Client: A tryptophan stands out on one strand of this site, near a methionine and a pair of arginines. The target is a bacterial CoA pyrophosphatase: MTTAIADELRRRLAGDEASANVDLAHETEAAVLVPLFLVGEELHAVFTKRREDMRRHPGEISFPGGRRDHEREPLQTTALREAEEEVGLTPASVELVGTLAPVRTFVTGYVIYPHVGLIPRPDTDWVVSENEVAQVMELPLKALVAGFDKRPVTRRGMTWSTDSYVVGDHFIWGATARILGDLLERIGPLGSA

The starting 63-residue minibinder is: FNPPIHSPEDLKMLSDHLRRAKDAGSIQAMRDVLDVLGVDPDEQDEYIANIDERFEQLRQLYQ

In silico complex, binder last:
């Protein structure tokens, strides 16, 4: 039996928002899971924060995800497998309710396919891959909406402006912010409850 | 997994930084720009080895 929130999410995510066609001939495909759960009427999303001592993307905040294990793995399966590996989320507990627009990274040659899944409210500690994940964060969508701004980022003496979400000490930018922005736009008032 | 997303204007600015680093002969300065562009550390040597082709690829993205 589908819950009322699952039906509403399916409705809001059902459009053909993948109108941006993606040339797959030269790009590496990745999948992420956007895990959502309710606390009362308020939707929360689950993110990971990478360890600061990682070679790639140190300390960065992202949705669980990664690349295919093999060429024929469905991307939906990739998203669920990576979430289980990273935070211990059991695939059977995830109700997939839709997808978001693919995100192309152009310079780095990735296309990221976001999958939105509704999960039971977490009531125990996450089982993390401690080699890669420093922290799992459960952030209310209302707080993310309130924390949005275009902010400067400076690295290596170079500064540019980026869409970002700030909640407490957490700074979300890059592809994760792009995915989050698409989610929040599509679900409208559900992100403000 | 959180690669950067740059606007065309930012890509042009970063491409100019990369060109200046190359003209100065500074491999470290080139690596600094590649880091900001999101090129993984273990792929930067190959990027630099093909730098002229990569400049053309960048130009196509910001034009």
């Amino acid at each position: 039996m589908t819950t009322a929130i699952a039906d509403e999410l399916r409705r809001r995510l059902a459009g053909d928002e993948a109108s941006a066609n993606v040339d797959l001939a030269h790009e590496t495909e990745a999948a992420v899971l956007v895990p959502l759960f309710l606390v009362g009427e308020e939707l929360h999303a689950v993110f990971t924060k990478r360890r600061e001592d990682m070679r790639r993307h140190p300390g960065e905040i992202s949705f669980p995800g990664g690349r295919r294990d093999h060429e024929r793995e469905p991307l939906q399966t990739t998203a669920l497998r990576e979430a289980e590996e990273e935070v211990g989320l059991t695939p059977a507990s995830v109700e997939l309710v839709g997808t978001l627009a693919p995100v192309r990274t152009f310079v780095t040659g990735y296309v990221i396919y976001p999958h939105v899944g509704l999960i039971p409210r977490p009531d125990t500690d996450w089982v993390v891959s401690e080699n890669e994940v420093a922290q799992v964060m459960e952030l209310p969508l209302k707080a993310l909406v309130a924390g949005f701004d275009k902010r400067p980022v400076t690295r290596r003496g170079m500064t540019w402006s980026t869409d970002s979400y700030v909640v407490g000490d957490h700074f979300i930018w890059g592809a994760t912010a792009r995915i989050l922005g698409d989610l929040l736009e599509r679900i409208g008032p559900l992100g403000s409850a | 997994f959180n690669p950067p997303i740059h606007s065309p204007e930012d890509l042009k600015m970063l491409s100019d930084h990369l060109r200046r680093a190359k003209d100065a002969g500074s491999i470290q300065a080139m690596r600094d720009v590649l880091d900001v562009l999101g090129v993984d550390p273990d792929e930067q040597d190959e990027y630099i080895a093909n730098i002229d082709e990569r400049f053309e690829q960048l130009r196509q993205l910001y034009q």

Consultant: That is the target's Trp160. None of these binders has been made or assayed, so all structures and binding effects are predictions. Each mutant is built on and compared with the reference, the best design so far.

Client: Do tryptophan in place of Leu11 and glutamate in place of Asp40 give better affinity?

Consultant: No, predicted affinity is poorer. Trp11 rests on target Val107, which leucine only grazes. Glu40 keeps the salt bridge to target Arg56 but loses the packing, and binder Pro41 leaves target Arg55, perhaps outweighing the gain.

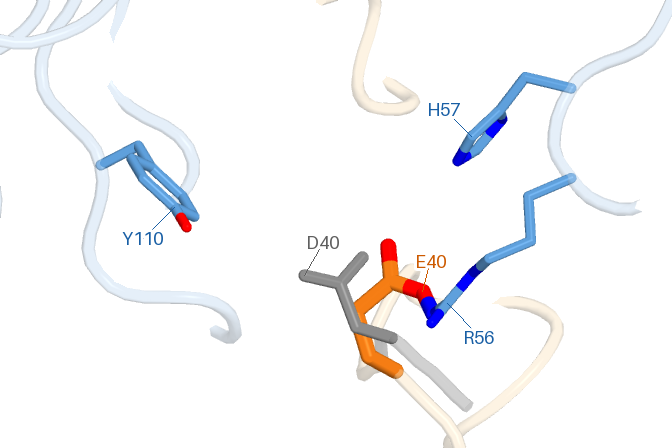
Glutamate in place of Asp40 near target Arg56, with the old side chain gray, the new orange and target residues blue. Dashes in these pictures mark polar contacts in a single prediction; the discussion ignores those that don't recur across predictions.

Client: Do asparagine in place of Leu14, arginine in place of His17 and threonine in place of Asp32 improve binding, or are they a liability?

Consultant: A large predicted liability, with no reliable pose. Originally, Leu14 and His17 cover target Met158, and Asp32 pairs with target Arg156. Losing greasy cover and a charge pair together could explain it.

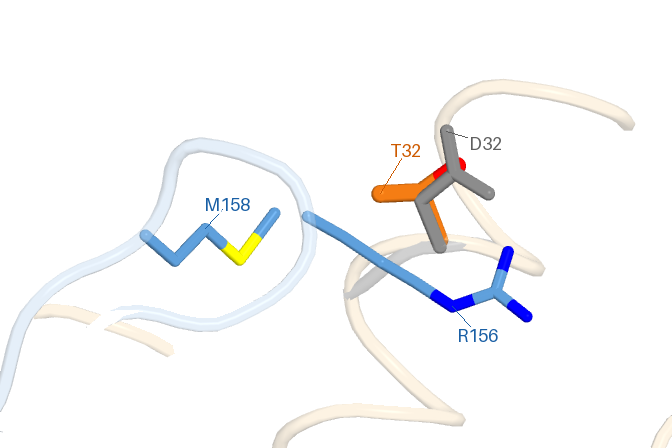
Threonine in place of Asp32, with target Arg156 and Met158.

Client: Do tyrosine in place of His6 and asparagine in place of Asp10 disrupt association?

Consultant: No, they are predicted to promote it. Both positions still touch target Trp160, and Asn10 adds a hydrogen bond to the backbone of target Ser161. A larger ring and a neutral amide may suit the tryptophan better, though their effects can't be separated. This becomes the reference.

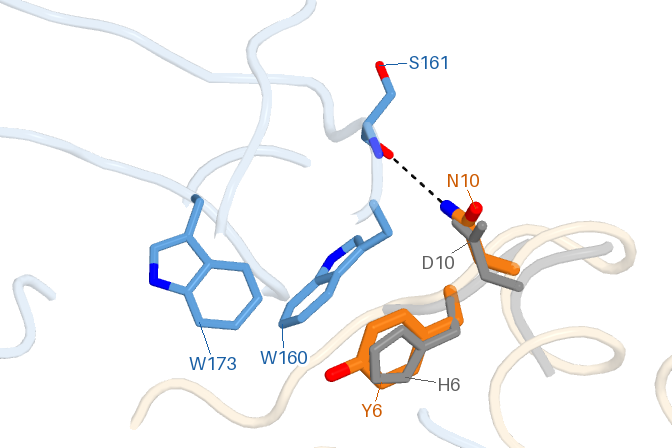
Tyrosine in place of His6 and asparagine in place of Asp10, with target Trp160, Ser161 and Trp173.

Client: With valine in place of Ile5 and lysine in place of Leu37, would the binder lose grip?

Consultant: Yes, its modelled grip loosens greatly. The shorter Val5 gives up target Thr105 and Gly174 while gaining Val103. Lys37 still meets target Val107, but brings a charge to a nonpolar partner.

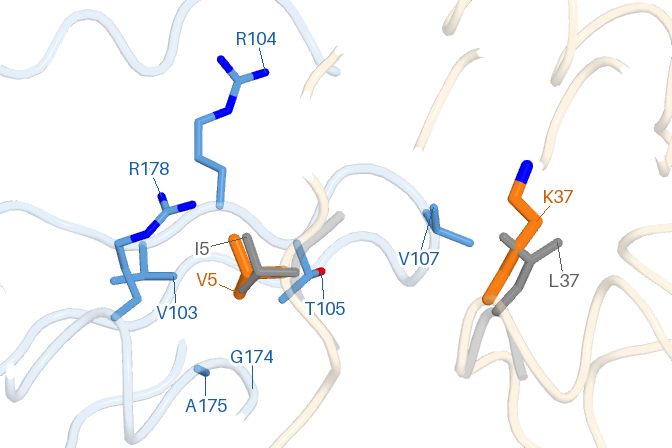
Valine in place of Ile5 and lysine in place of Leu37, with target Val103, Thr105 and Val107.

Client: Should alanine in place of Pro3, tyrosine in place of Asp32 and tryptophan in place of Val33 enhance or reduce affinity?

Consultant: They are expected to reduce it sharply, and no dependable pose emerges. Pro3's ring had nestled against target Thr105 and Ile112. Tyr32 cannot form the salt bridge to target Arg156, and Trp33 may crowd target Met158.

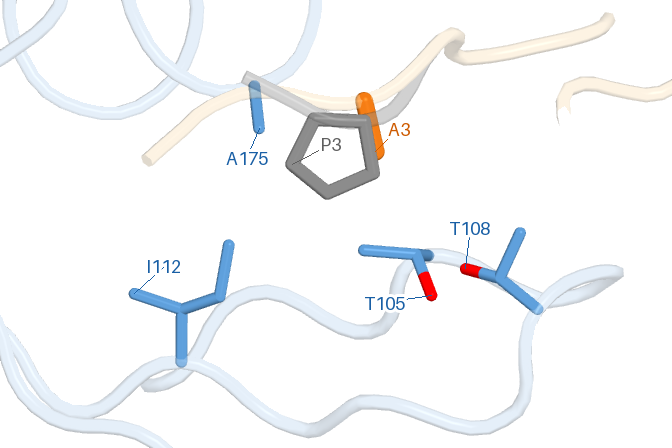
Alanine in place of Pro3, with target Thr105, Ile112 and Ala175.

Client: Is affinity better with aspartate in place of Pro4, glutamine in place of Ile5 and threonine in place of Leu37?

Consultant: No, it is computed to be far poorer, with placement uncertain. Side chains that lay against target Trp173, Ala175 and Val107 all turn polar, probably weakening hydrophobic contact.

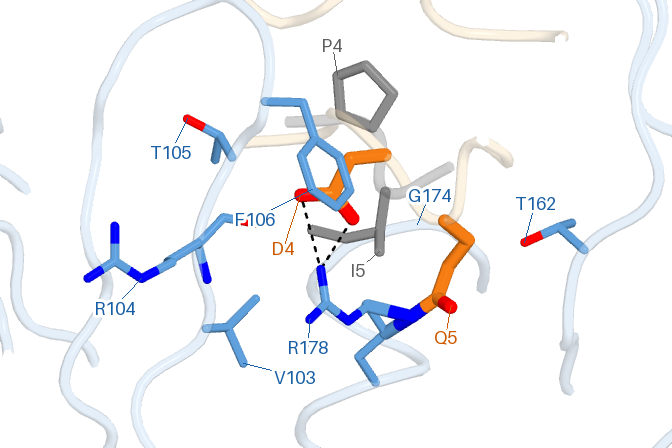
Aspartate in place of Pro4 and glutamine in place of Ile5, with target Val103, Thr105 and Gly174.

Client: Are serine in place of Asn2, isoleucine in place of Asn10 and phenylalanine in place of Asp35 a help or a liability?

Consultant: They improve predicted binding. Ser2 surrenders asparagine's hydrogen bonds around target Thr176, while binder Phe1 gains target Val32, Gly65 and a backbone bond to Phe63. Ile10 drops its hydrogen bond but stays on target Trp160. Phe35 trades a salt bridge with target Arg156 for packing on both that arginine and Pro58. Better packing plausibly repays the lost polar bonds. All three carry forward into the new reference.

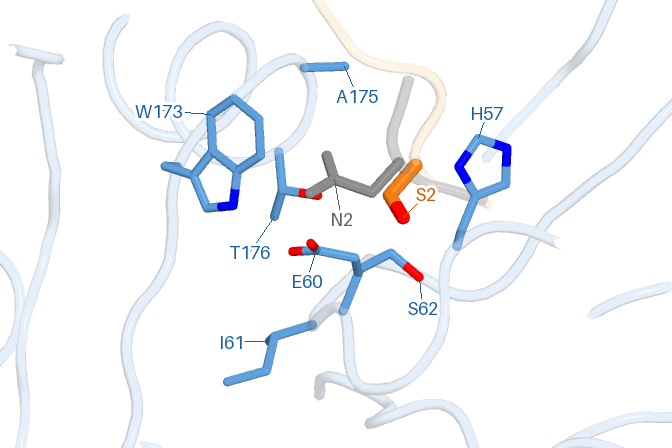
Serine in place of Asn2, with target Glu60, Ser62 and Thr176.

Client: Is association disrupted by lysine in place of Leu37 and tyrosine in place of Leu61?

Consultant: Yes, severely in the prediction, which finds no trustworthy pose. Both leucines had touched target Val107, and Leu61 also Phe106. That oily patch may tolerate charge or extra bulk poorly.

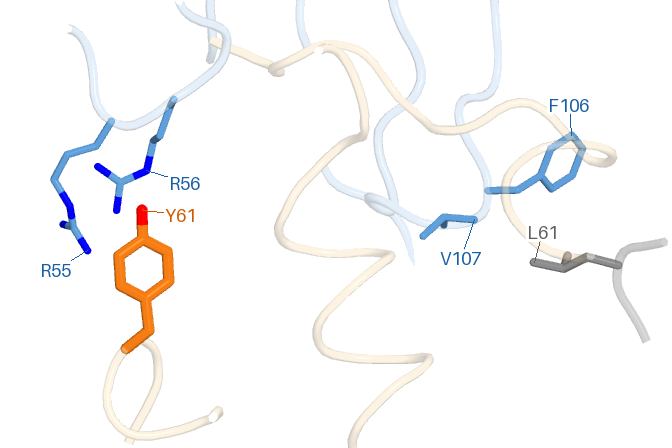
Tyrosine in place of Leu61, overlaid on the earlier pose, with target Phe106 and Val107.

Client: Would threonine in place of Pro4 and asparagine in place of Met13 loosen the grip?

Consultant: Yes, the predicted loss is large. Position 4 makes only glancing contact either way, but Asn13 loses methionine's hold on target Trp160. Removing proline may also make the binder's loop floppier.

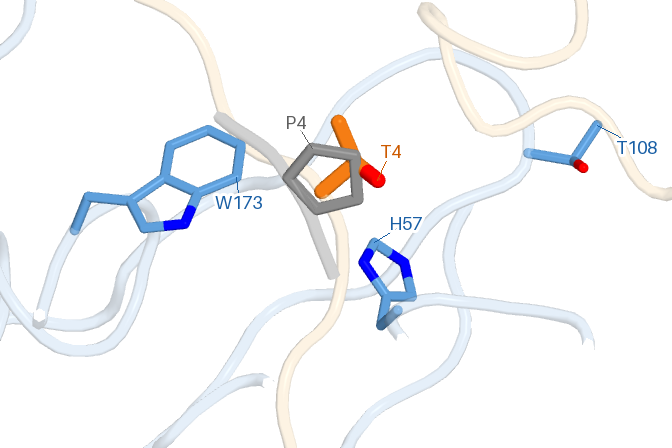
Threonine in place of Pro4, with target His57, Thr108 and Trp173.

Client: Are methionine in place of Phe35 and threonine in place of Asp40 enhancing or reducing?

Consultant: Expected to be reducing. Met35 keeps target Arg156 but misses Pro58. Neutral Thr40 forfeits the salt bridge to target Arg56, and binder Asp42 loses its bridge to target Arg55.

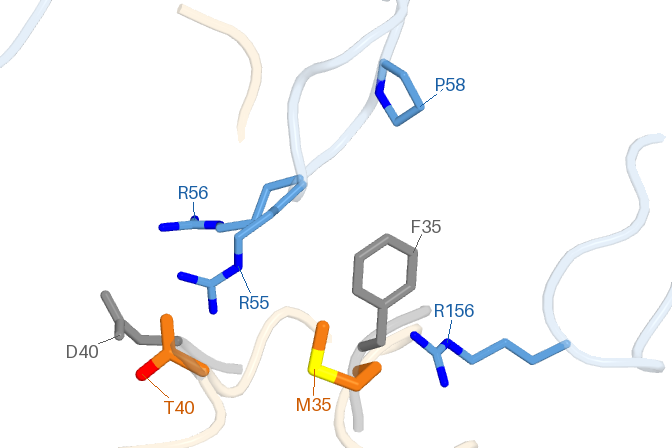
Methionine in place of Phe35 and threonine in place of Asp40, with target Arg55, Arg56, Pro58 and Arg156.

Client: Do glutamine in place of Tyr6 and asparagine in place of Leu61 beat the reference's affinity?

Consultant: No, modelled affinity is far poorer. Position 6 abandons target Trp160 and Trp173 for Val103, Ala175 and Arg178, while Asn61 loses target Val107. Amides seem poor substitutes on these nonpolar surfaces.

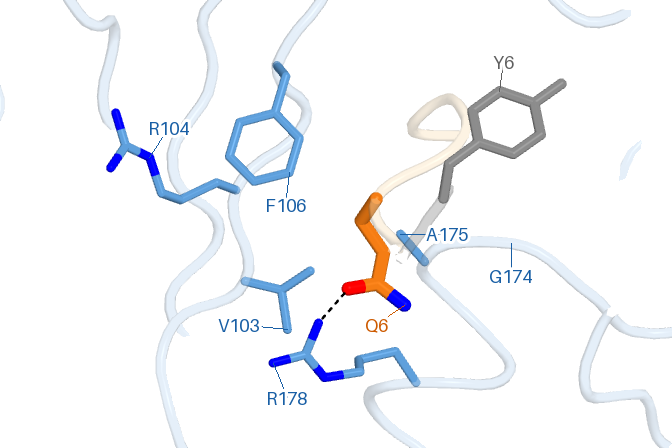
Glutamine in place of Tyr6, with the old binder overlaid on the new pose, near target Val103, Ala175 and Arg178.

Client: Do isoleucine in place of His17, tryptophan in place of Asp32 and tyrosine in place of Asp42 help or hinder?

Consultant: They are a major predicted liability, leaving the pose unresolved. The aspartates had paired with target Arg156, Arg55 and Arg56, and neutral rings cannot balance those charges. Ile17's effect at target Met158 is unclear.

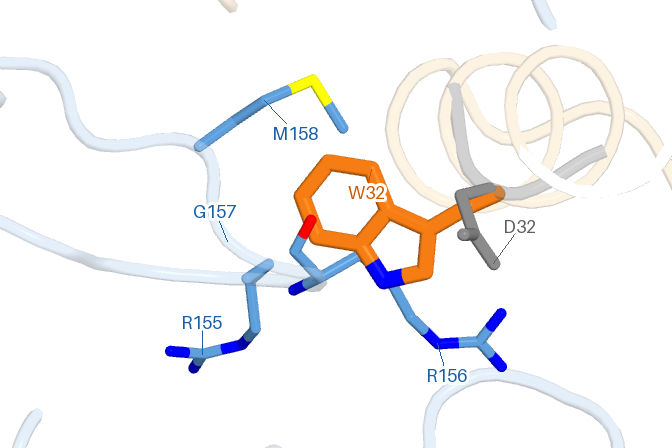
Tryptophan in place of Asp32, overlaid on the earlier pose, with target Arg155, Arg156 and Met158.

Client: Do isoleucine in place of Pro3 and arginine in place of Met13 disrupt association?

Consultant: Yes, strongly, as modelled. Ile3 gains a backbone bond to target Ala175 but leaves Ile112. Arg13 exchanges packing on target Trp160 for a hydrogen bond to Thr159's backbone. The new bonds apparently don't compensate.

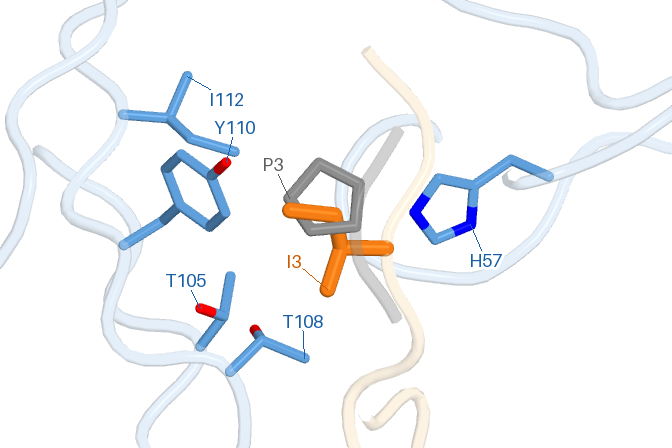
Isoleucine in place of Pro3, with target Thr105, Tyr110 and Ile112.

Client: Would leucine in place of Phe1 and arginine in place of Pro41 cost grip?

Consultant: Yes, a great deal of predicted grip. Phe1 fills a pocket of target Ala30, Val32, Gly65, Gly66, Tyr110 and Ile112, of which leucine keeps only Tyr110. Arg41 loses proline's contact with target Arg55 and Arg56, possibly through repulsion.

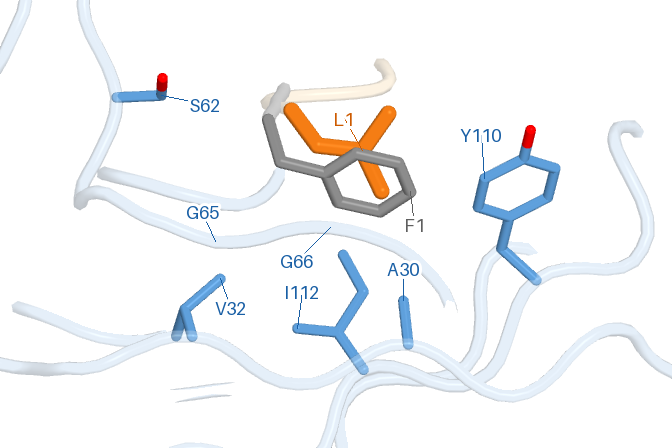
Leucine in place of Phe1, with target Ala30, Val32, Tyr110 and Ile112.

Client: Should tyrosine in place of Phe1, valine in place of His17 and glutamate in place of Asp42 raise or lower affinity?

Consultant: They are expected to lower it greatly. Tyr1 retains only Ile112 of that target pocket's packing, suggesting little room for a hydroxyl. Val17 scarcely reaches target Met158, and Glu42 pairs with target Arg56 but no longer Arg55.

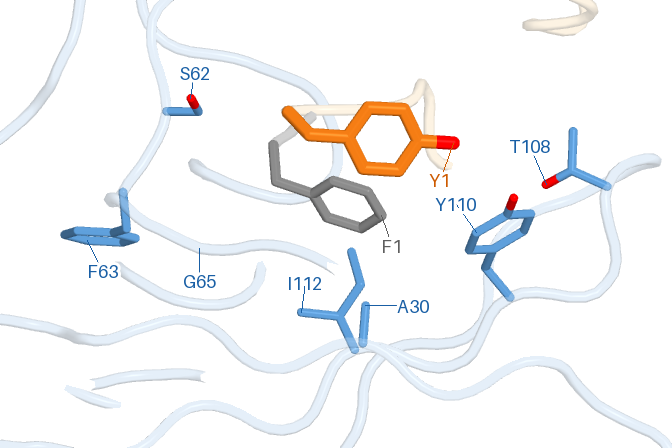
Tyrosine in place of Phe1, with target Ala30, Tyr110 and Ile112.

Client: Does affinity improve with phenylalanine in place of Leu11 and glycine in place of Phe35?

Consultant: No, it is predicted to be much poorer, without a credible pose. Leu11 only skimmed target Val107. Glycine removes the ring lying on target Pro58 and Arg156, and may weaken the binder's helix.

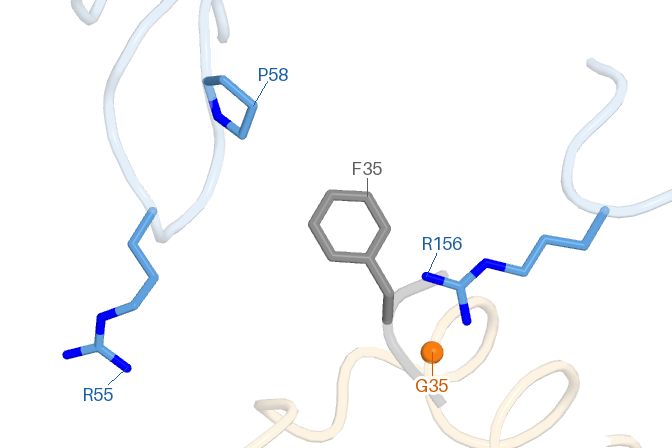
Glycine in place of Phe35, with target Arg55, Pro58 and Arg156.

Client: Are aspartate in place of Ile5 and aspartate in place of Phe35 an improvement or a liability?

Consultant: A predicted liability. They form salt bridges with target Arg178 and Arg156 respectively, but shed packing on target Val103, Thr105 and Pro58. Here nonpolar coverage seems worth more than charge pairing.

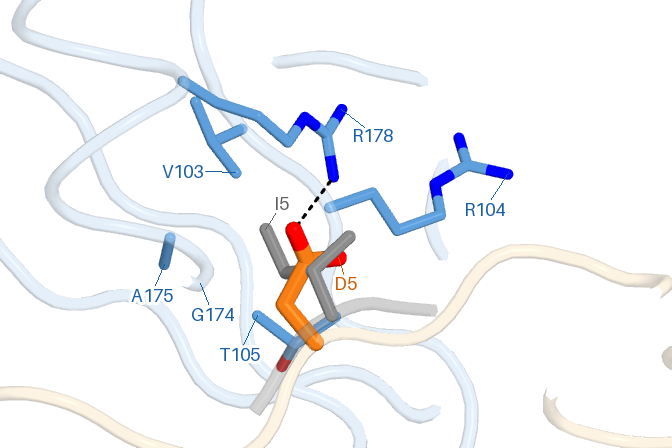
Aspartate in place of Ile5, with target Val103, Thr105 and Arg178.

Client: Do methionine in place of Phe1 and phenylalanine in place of Tyr6 disrupt association?

Consultant: Yes, the computed disruption is large, with no convincing pose. Flexible methionine may fill Phe1's pocket poorly. Position 6, previously on both target tryptophans, loses only a hydroxyl, but neither replacement is isolated.

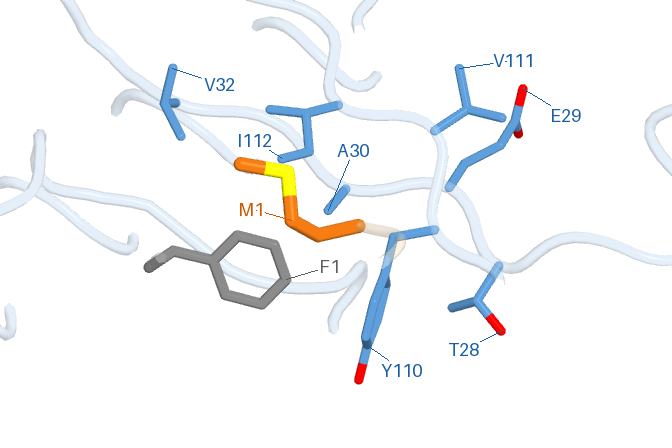
Methionine in place of Phe1, overlaid on the earlier pose, with target Ala30, Val32, Tyr110 and Ile112.

Client: Which design comes out best?

Consultant: The reference carrying Ser2, Tyr6, Ile10 and Phe35, predicted to bind far better than the start, with a confidently modelled interface: FSPPIYSPEILKMLSDHLRRAKDAGSIQAMRDVLFVLGVDPDEQDEYIANIDERFEQLRQLYQ

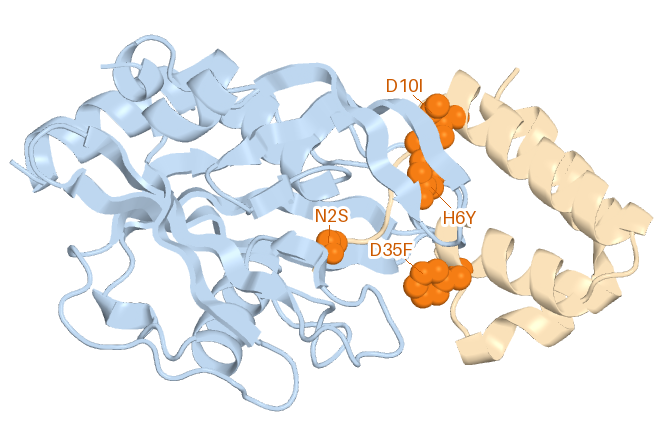
The final complex, with target pale blue, binder pale orange and side chains differing from the start as orange spheres.

Client: So what does this target want?

Consultant: The predictions favor binder Phe1 in the pocket by target Tyr110 and Ile112, with Pro3 and Ile5 along target Thr105. They favor binder Tyr6, Ile10 and Met13 around target Trp160, Phe35 across target Pro58 and Arg156, and leucines at 37 and 61 on target Val107. Aspartates at binder positions 32, 40 and 42 suit the target's arginines. Because replacements come in groups, each preference is an inference. The predictions argue against removing those acids, swapping out Phe1, or trading the nonpolar contacts for polar side chains, even when a new hydrogen bond or salt bridge appears.